Substitutions in a minibinder against a universal stress protein family protein

The target is a universal stress protein family protein with this sequence: MDVLMGLGGSDESIKTLRRTIERTREVDDDLTVAILEKPESKRSQEEMREQAEELLDGTDIDADIVELEGDPGSALVDYAEQGEFDQLVIGGGTLSPMGKIQLGPITEFVLLNAPTTVKLVR

The starting minibinder has 70 residues: DFSNPEALLIKLTKDGDYYTINIKTLYKDGGVEVREVTVPAKEILKKFAKILEERGYEVIEEKFASELVN

In silico complex, binder last:
Amino acid sequence: MDVLMGLGGSDESIKTLRRTIERTREVDDDLTVAILEKPESKRSQEEMREQAEELLDGTDIDADIVELEGDPGSALVDYAEQGEFDQLVIGGGTLSPMGKIQLGPITEFVLLNAPTTVKLVR
Amino acid sequence: DFSNPEALLIKLTKDGDYYTINIKTLYKDGGVEVREVTVPAKEILKKFAKILEERGYEVIEEKFASELVN
């Protein structure tokens, strides 16, 4: 299965990447990590690429890493369509004081507009 | 807490004035729940938000409404 994962700059995004890598190894999927452009994020695209490379170097999977430019939601959806991916993985939300996971606007856009099945990881 | 899902698999399909929402809920114990519902397009934001909230998510409805006006 061809899997695309959108990677923002948050700690939750890194956790989602770790879990996605683990799943990729278990079921022998093809993984592409798409690093999103989020100017206000905790980590730059360069920092996120370094984190992704470090996590992947610790494994035997050979995943592609790409950096997307422009509006994160639109760029991710367009890339998923152009690459004919089977599944989009996205996760990471902010835990609310009520104990719920708040979806960000990128996730909401992707859920409403993606051409694929979207896997929302907790 | 063991009832909390590990992941959701969501497919949204638009057909004219309707959306069909397919959701597979994956649980940590290996359980799977499948739900499919068809709603009028004007109701998609509220229905989708309700389904997600039932599964422990919070949707920012105010931003959806603001974007529709603009």

All structures and binding effects described here are computed, and only experiments could confirm them.

The first design carries p.Leu52Phe, and its predicted affinity is much lower than that of the start. Leu52, in the binder's first helix, only grazes target Leu103 and Leu111. With phenylalanine there, no reliable binding arrangement emerges. Both side chains are hydrophobic, so the larger, more rigid ring may simply not fit. The start remains the reference, the best design so far, from which each new one is made and against which it is judged.

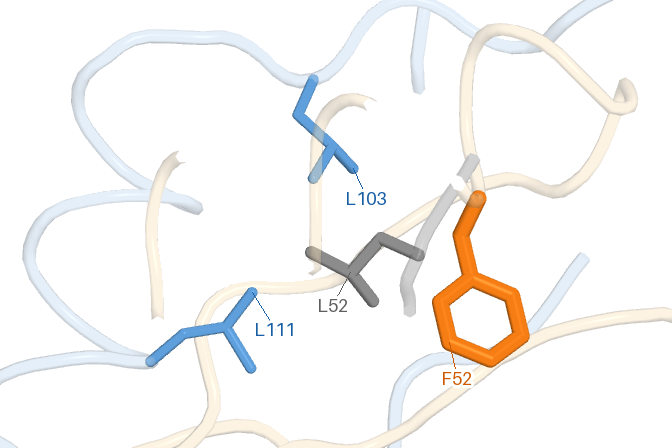
Binder p.Leu52Phe beside target Leu103 and Leu111, with the old side chain in gray, the new one in orange and target residues in blue. The close-ups each come from a single predicted structure, whose polar contacts are dashed; only those that persist from model to model count as bonds in the text.

With p.Ala7Leu, predicted affinity is far lower. Ala7 lies in the binder's first strand and rests against target Lys119, whereas the leucine design cannot be placed on the target with confidence. The neighbouring binder residues form backbone hydrogen bonds with the target, and such close pairing may leave room for a methyl group but little more.

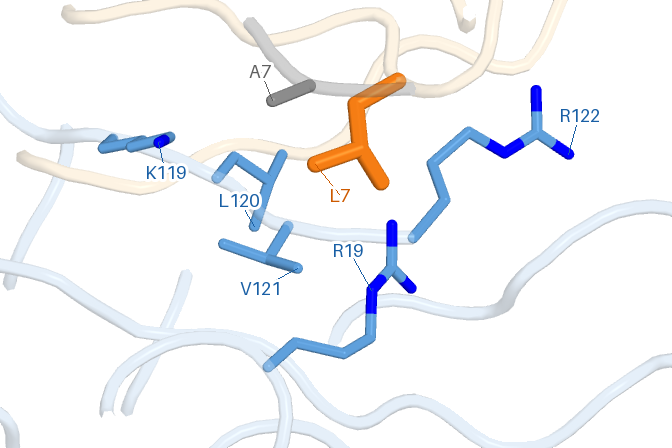
Binder p.Ala7Leu with target Arg19, Lys119, Leu120, Val121 and Arg122.

Back in the first helix, p.Leu52Asp gives a much lower predicted affinity. Aspartate keeps no stable contact with the target, and the binder shifts. Binder Val59 now meets target Gln102, but binder Gly56 loses its backbone hydrogen bond with target Ile101, and binder Tyr57 comes away from target Ile101 and Leu120. Since both a ring and a charge fare badly, Leu52 probably supports the surrounding interface through its size and nonpolar character.

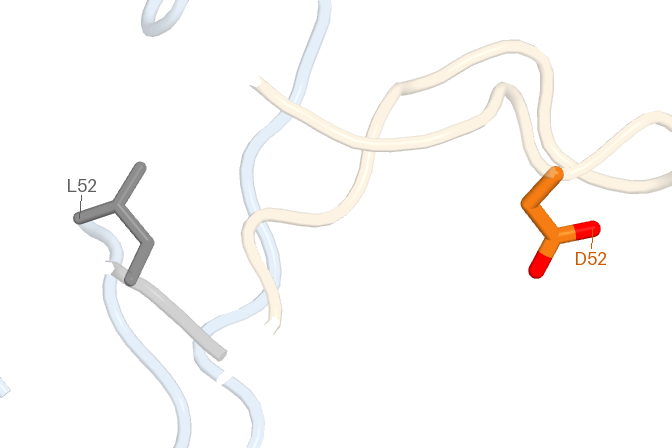
Binder p.Leu52Asp, with no target residue near enough to be drawn.

The loop substitution p.Glu58Leu lowers predicted affinity sharply. Binder Glu58 lies against target Gln102 and makes backbone hydrogen bonds with target Ile101 and Leu103, while the leucine design yields no dependable complex. Leucine could in principle make the same backbone bonds, which suggests that the glutamate side chain itself matters.

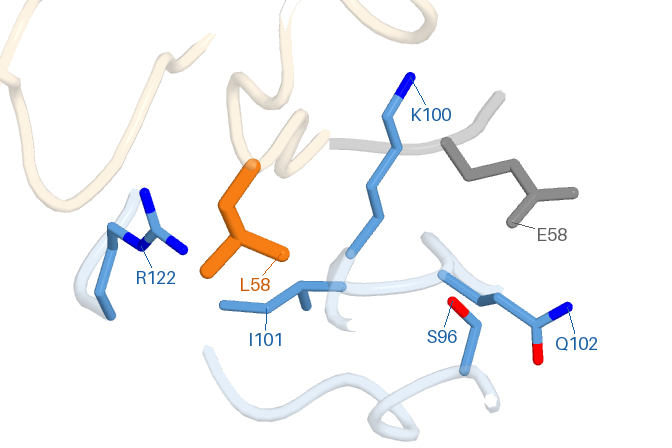
Binder p.Glu58Leu among target Ser96, Lys100, Ile101, Gln102 and Arg122.

For p.Leu8Val, in the first strand, predicted affinity is much lower. Binder Leu8 engages target Leu120 through both a backbone hydrogen bond and side-chain packing, and valine keeps only the bond. The binder also shifts: its Gly56 loses the bond with target Ile101, and its Tyr57 leaves target Leu103 and Leu120. Valine generally suits strands, but here it seems too short to fill the hydrophobic patch.

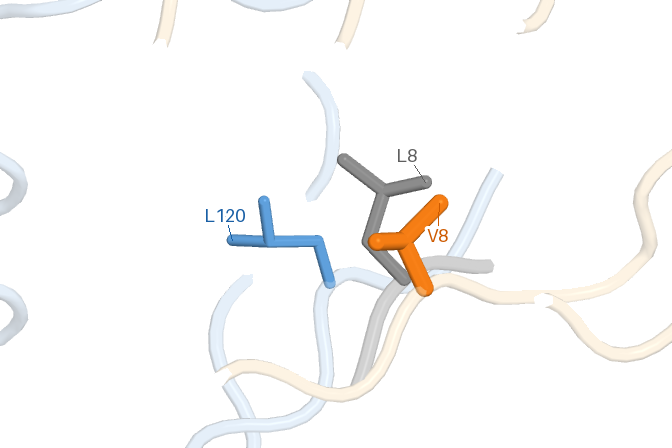
Binder p.Leu8Val next to target Leu120.

The design with p.Glu58Lys has a far lower predicted affinity. In place of the glutamate's contacts with target Ile101, Gln102 and Leu103, there is no trustworthy bound structure to inspect. Target Lys100 and Arg122 are nearby, so a preference for negative charge would account for both lysine and leucine, although Glu58 shows no salt bridge in the reference.

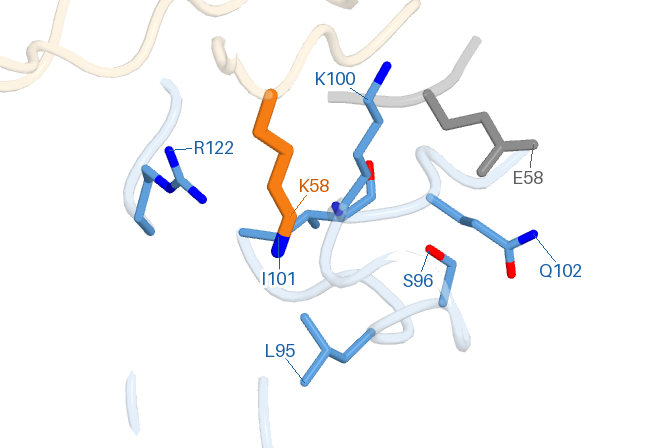
Binder p.Glu58Lys with target Leu95, Ser96, Lys100, Ile101, Gln102 and Arg122.

In the second helix, p.Glu67Arg gives a higher predicted affinity. Binder Glu67 has no lasting contact with the target, whereas arginine lies against target Phe109. Its long chain and flat guanidinium group are well suited to an aromatic ring, and removing a negative charge near target Glu108 may also help. This design becomes the reference.

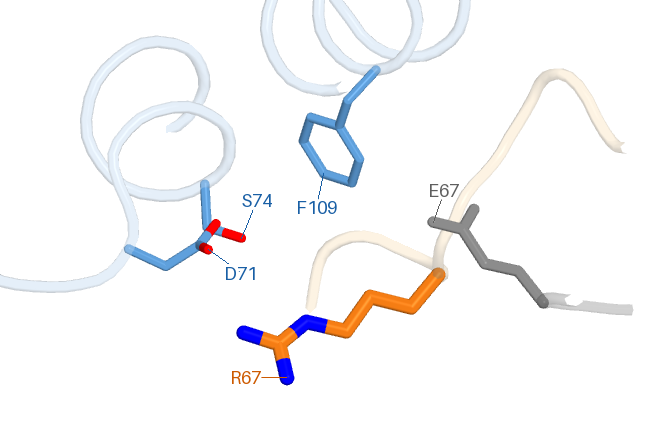
Binder p.Glu67Arg with target Asp71, Ser74 and Phe109.

Adding p.Pro5Ser makes predicted affinity much lower. In the reference, binder Pro5 sits in the loop before the first strand and leans on target Arg122. With serine, the binder finds no convincing position. A small polar residue probably offers too little surface to the arginine's long side chain, and the substitution is dropped.

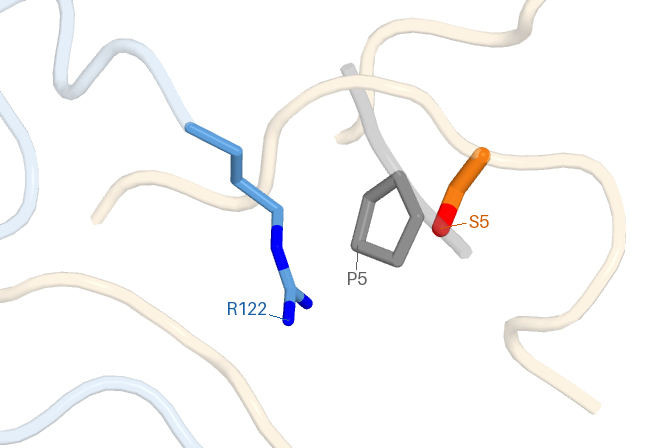
Binder p.Pro5Ser beside target Arg122.

With p.Leu8Gly, predicted affinity falls far below that of the reference. Glycine removes the side chain that covers target Leu120, and no reliable complex is obtained. It may also loosen the strand that hydrogen bonds to that residue. Together with the valine result, this suggests that backbone pairing here needs the support of a hydrophobic side chain with enough reach.

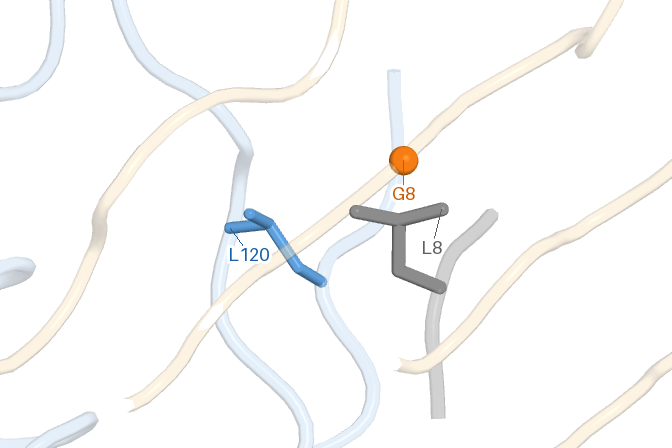
Binder p.Leu8Gly next to target Leu120.

The substitution p.Leu52Phe recurs, now in a binder carrying Arg67, and predicted affinity is again much lower. Leucine's light touch on target Leu103 and Leu111 once more gives way to an uncertain placement. The gain in the second helix evidently cannot offset what may be crowding at the first.

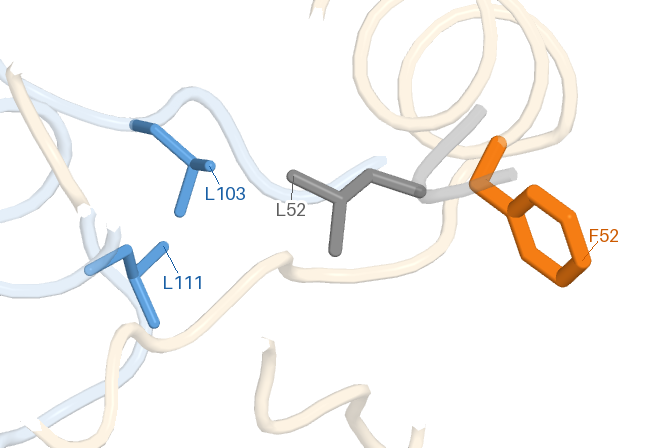
Binder p.Leu52Phe with target Leu103 and Leu111.

At the end of the first helix, p.Arg55Leu raises predicted affinity. Binder Arg55 has a backbone hydrogen bond to target Arg122, which leucine only brushes. Elsewhere, binder Glu6 gains a hydrogen bond to target Arg19, and binder Arg67 reaches target Leu112 and bonds to target Asn113. Hydrogen bonds from binder Glu58 to target Leu103 and from binder Ile60 to target Glu108 disappear. Removing a positive charge near target Arg122 may relieve repulsion, though such scattered changes leave the cause uncertain. The reference now carries Leu55 and Arg67.

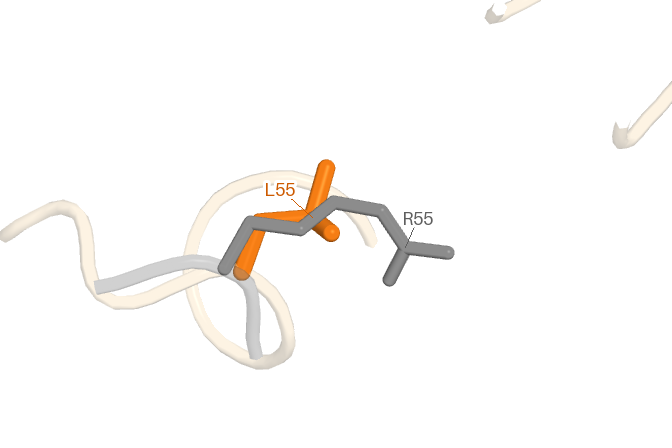
Binder p.Arg55Leu, with no target residue within drawing distance.

The pair p.Pro5Ile/p.Ile60Asp leaves predicted affinity about the same. Isoleucine at binder position 5 meets target Arg122 as proline does, and loop position 60 has no stable target contact before or after. Binder Leu8 regains packing against target Leu120, while binder Arg67 loses it against target Leu112. The substitutions could each be neutral or could cancel out, and the pair is not kept.

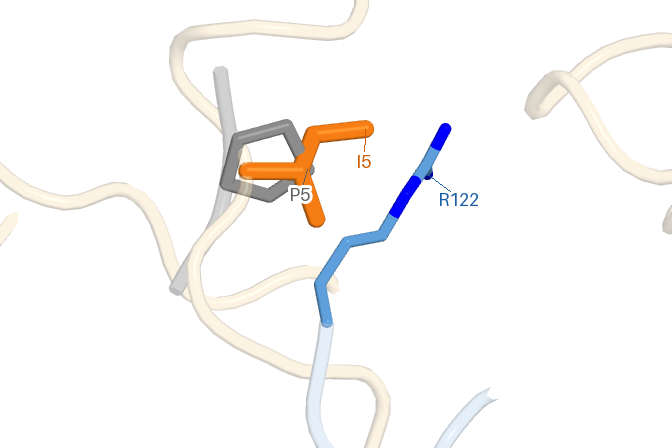
Binder p.Pro5Ile beside target Arg122.

Predicted affinity is higher with p.Ile44Phe/p.Leu45Val, both in the first helix. Contact with target Leu112 passes from one binder position to its neighbour: Phe44 reaches it where Ile44 does not, and Val45 gives up the contact made by Leu45. Binder Leu8 also gains packing on target Leu120, while binder Ile10 and Lys11 lose theirs on target Leu111 and Thr117, respectively. The ring may cover target Leu112 better, but neither substitution is tested alone. Both enter the reference.

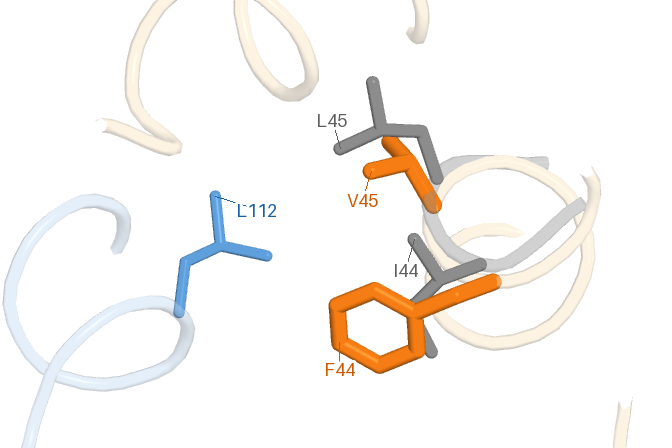
Binder p.Ile44Phe/p.Leu45Val around target Leu112.

In the first strand, p.Leu9Phe has little effect on predicted affinity. Phenylalanine keeps leucine's contacts with target Thr117 and Lys119 and adds target Gln87, and binder Ile10 returns to target Leu111. There seems to be room for a ring, but added contact does not always bring a predicted benefit. The reference keeps Leu9.

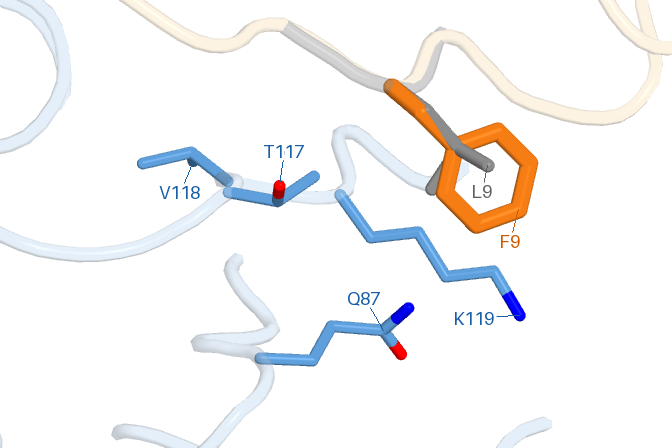
Binder p.Leu9Phe facing target Gln87, Thr117, Val118 and Lys119.

On its own, p.Pro5Ile gives a higher predicted affinity. Isoleucine still rests on target Arg122, which gains backbone hydrogen bonds from binder Phe2 and Gly56. It may preserve proline's nonpolar contact while letting the loop settle better around the arginine. Asp60 might have masked this benefit in the earlier pair, but the reference has also changed since then. Ile5 is carried forward.

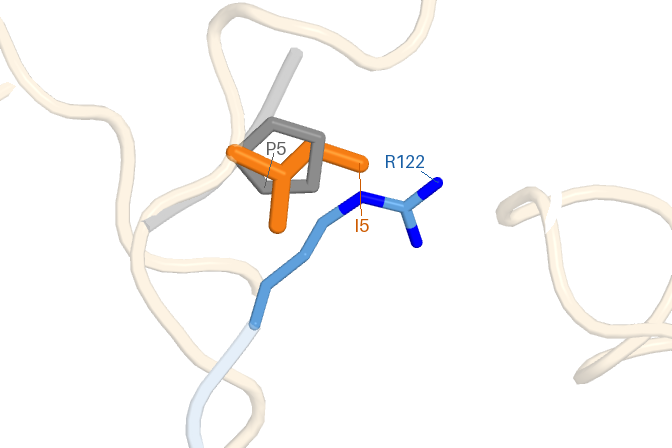
Binder p.Pro5Ile next to target Arg122.

Near the binder's amino terminus, p.Phe2Tyr leaves predicted affinity essentially unchanged. Either ring lies against target Lys100 and Arg122, and the backbone hydrogen bond to that arginine persists. The added hydroxyl finds no evident partner, and the reference retains Phe2.

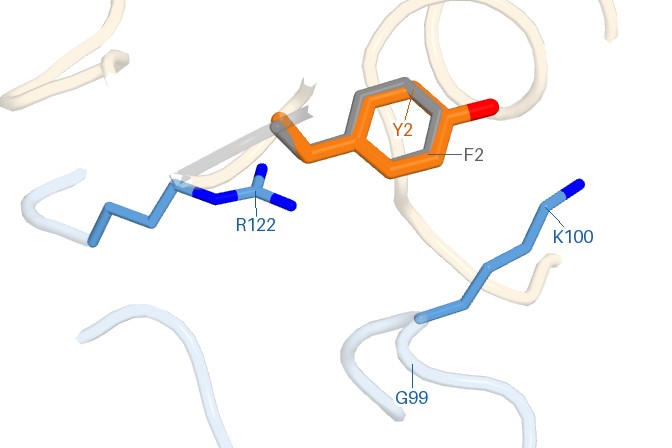
Binder p.Phe2Tyr with target Gly99, Lys100 and Arg122.

The p.Leu9Ile design is about level with the reference in predicted affinity. Where leucine sits firmly on target Thr117 and Lys119, isoleucine only skims them, along with target Gln87 and Val118. Binder Ile10 also loses contact with target Leu120, as does binder Leu12 with target Leu112. Position 9 appears tolerant of different hydrophobic shapes, and Leu9 stays.

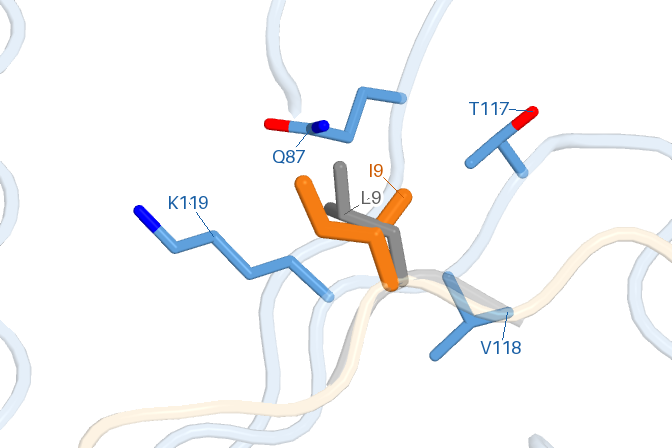
Binder p.Leu9Ile facing target Gln87, Thr117, Val118 and Lys119.

With p.Leu12Val/p.Arg67Leu, predicted affinity stays about the same. In the first strand, Val12 gives up target Leu112 and only grazes target Leu111 and Ala114. In the second helix, Leu67 loses arginine's salt bridge with target Glu108 and its packing on target Pro105 and Leu112, but still lies against target Glu108 and Phe109 and bonds through the backbone to target Asn113. Elsewhere, binder Lys11 gains a hydrogen bond to target Pro115, binder Tyr57 replaces Phe2 and Gly56 in bonding to target Arg122, and binder Ile10 leaves target Leu120. Covering target Phe109 may matter more than the salt bridge, though a paired change cannot establish this. Neither substitution is kept.

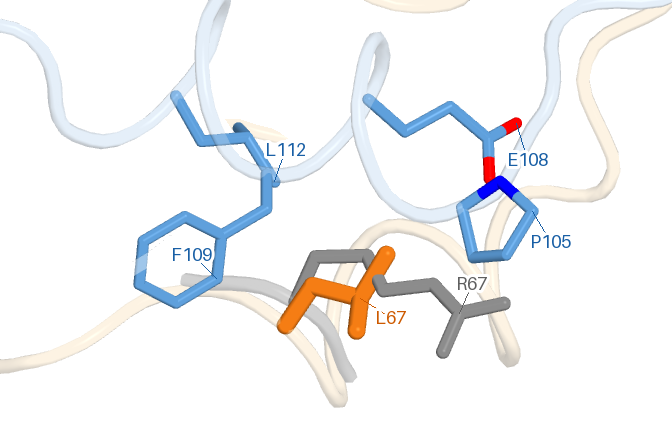
Binder p.Arg67Leu with target Pro105, Glu108, Phe109 and Leu112.

The substitution p.Phe2Pro yields a predicted affinity similar to that of the reference. Proline keeps the backbone hydrogen bond to target Arg122 but loses the ring's packing there and on target Lys100. Binder Tyr57 gains contact with that arginine, binder Gly56 loses its bond to it, and binder Ile10 parts from target Leu120. The ring at position 2 appears dispensable, and the reference is unchanged.

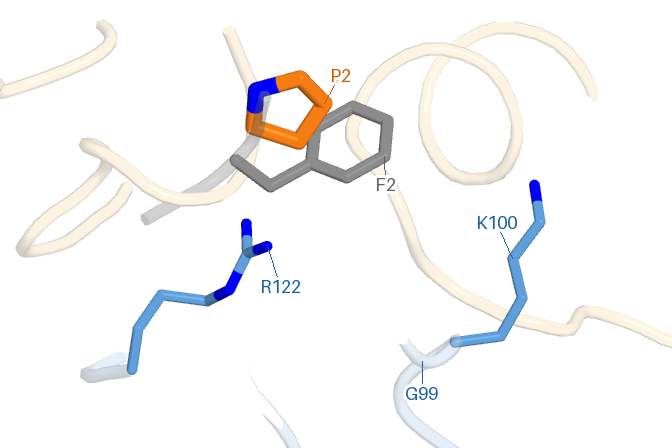
Binder p.Phe2Pro with target Gly99, Lys100 and Arg122.

The best design of the series carries p.Pro5Ile/p.Ile44Phe/p.Leu45Val/p.Arg55Leu/p.Glu67Arg. Its predicted affinity is much higher than that of the start, and its interface is modelled with confidence.

Its sequence is: DFSNIEALLIKLTKDGDYYTINIKTLYKDGGVEVREVTVPAKEFVKKFAKILEELGYEVIEEKFASRLVN

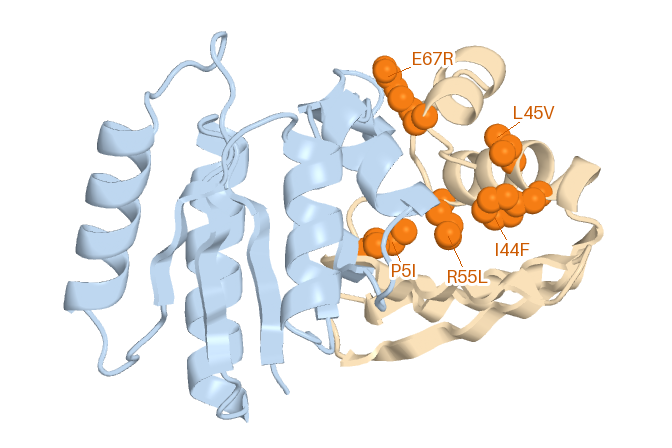
The whole final complex, with the target in pale blue, the binder in pale orange and the side chains that differ from the start as orange spheres.

Against this target, the predictions favor a binder whose residues 6, 8 and 10 pair through the backbone with target Arg122, Leu120 and Val118. They prefer a small alanine at binder position 7, leucine's reach at 8, and a nonpolar residue at 5, where isoleucine does best against target Arg122. The binder loop from Gly56 to Glu58 adds backbone pairing with target Ile101 and sets its Tyr57 on target Ile101, Leu103 and Leu120. Around this loop, the favored binder residues are leucine at 52 and 55 and glutamate at 58.

On the target's helix, the predictions favor covering Leu112 with aromatic side chains, here binder Phe44 (tested only with Val45), Phe48 and Phe64, and reaching target Phe109 from binder position 67 with arginine or perhaps leucine. Binder positions 2 and 9 tolerate the alternatives tried. The changes to avoid, judging by predicted affinity, are added bulk at 7, a shorter side chain at 8, serine at 5, a ring or an acid at 52, and a hydrophobic or positive residue at 58.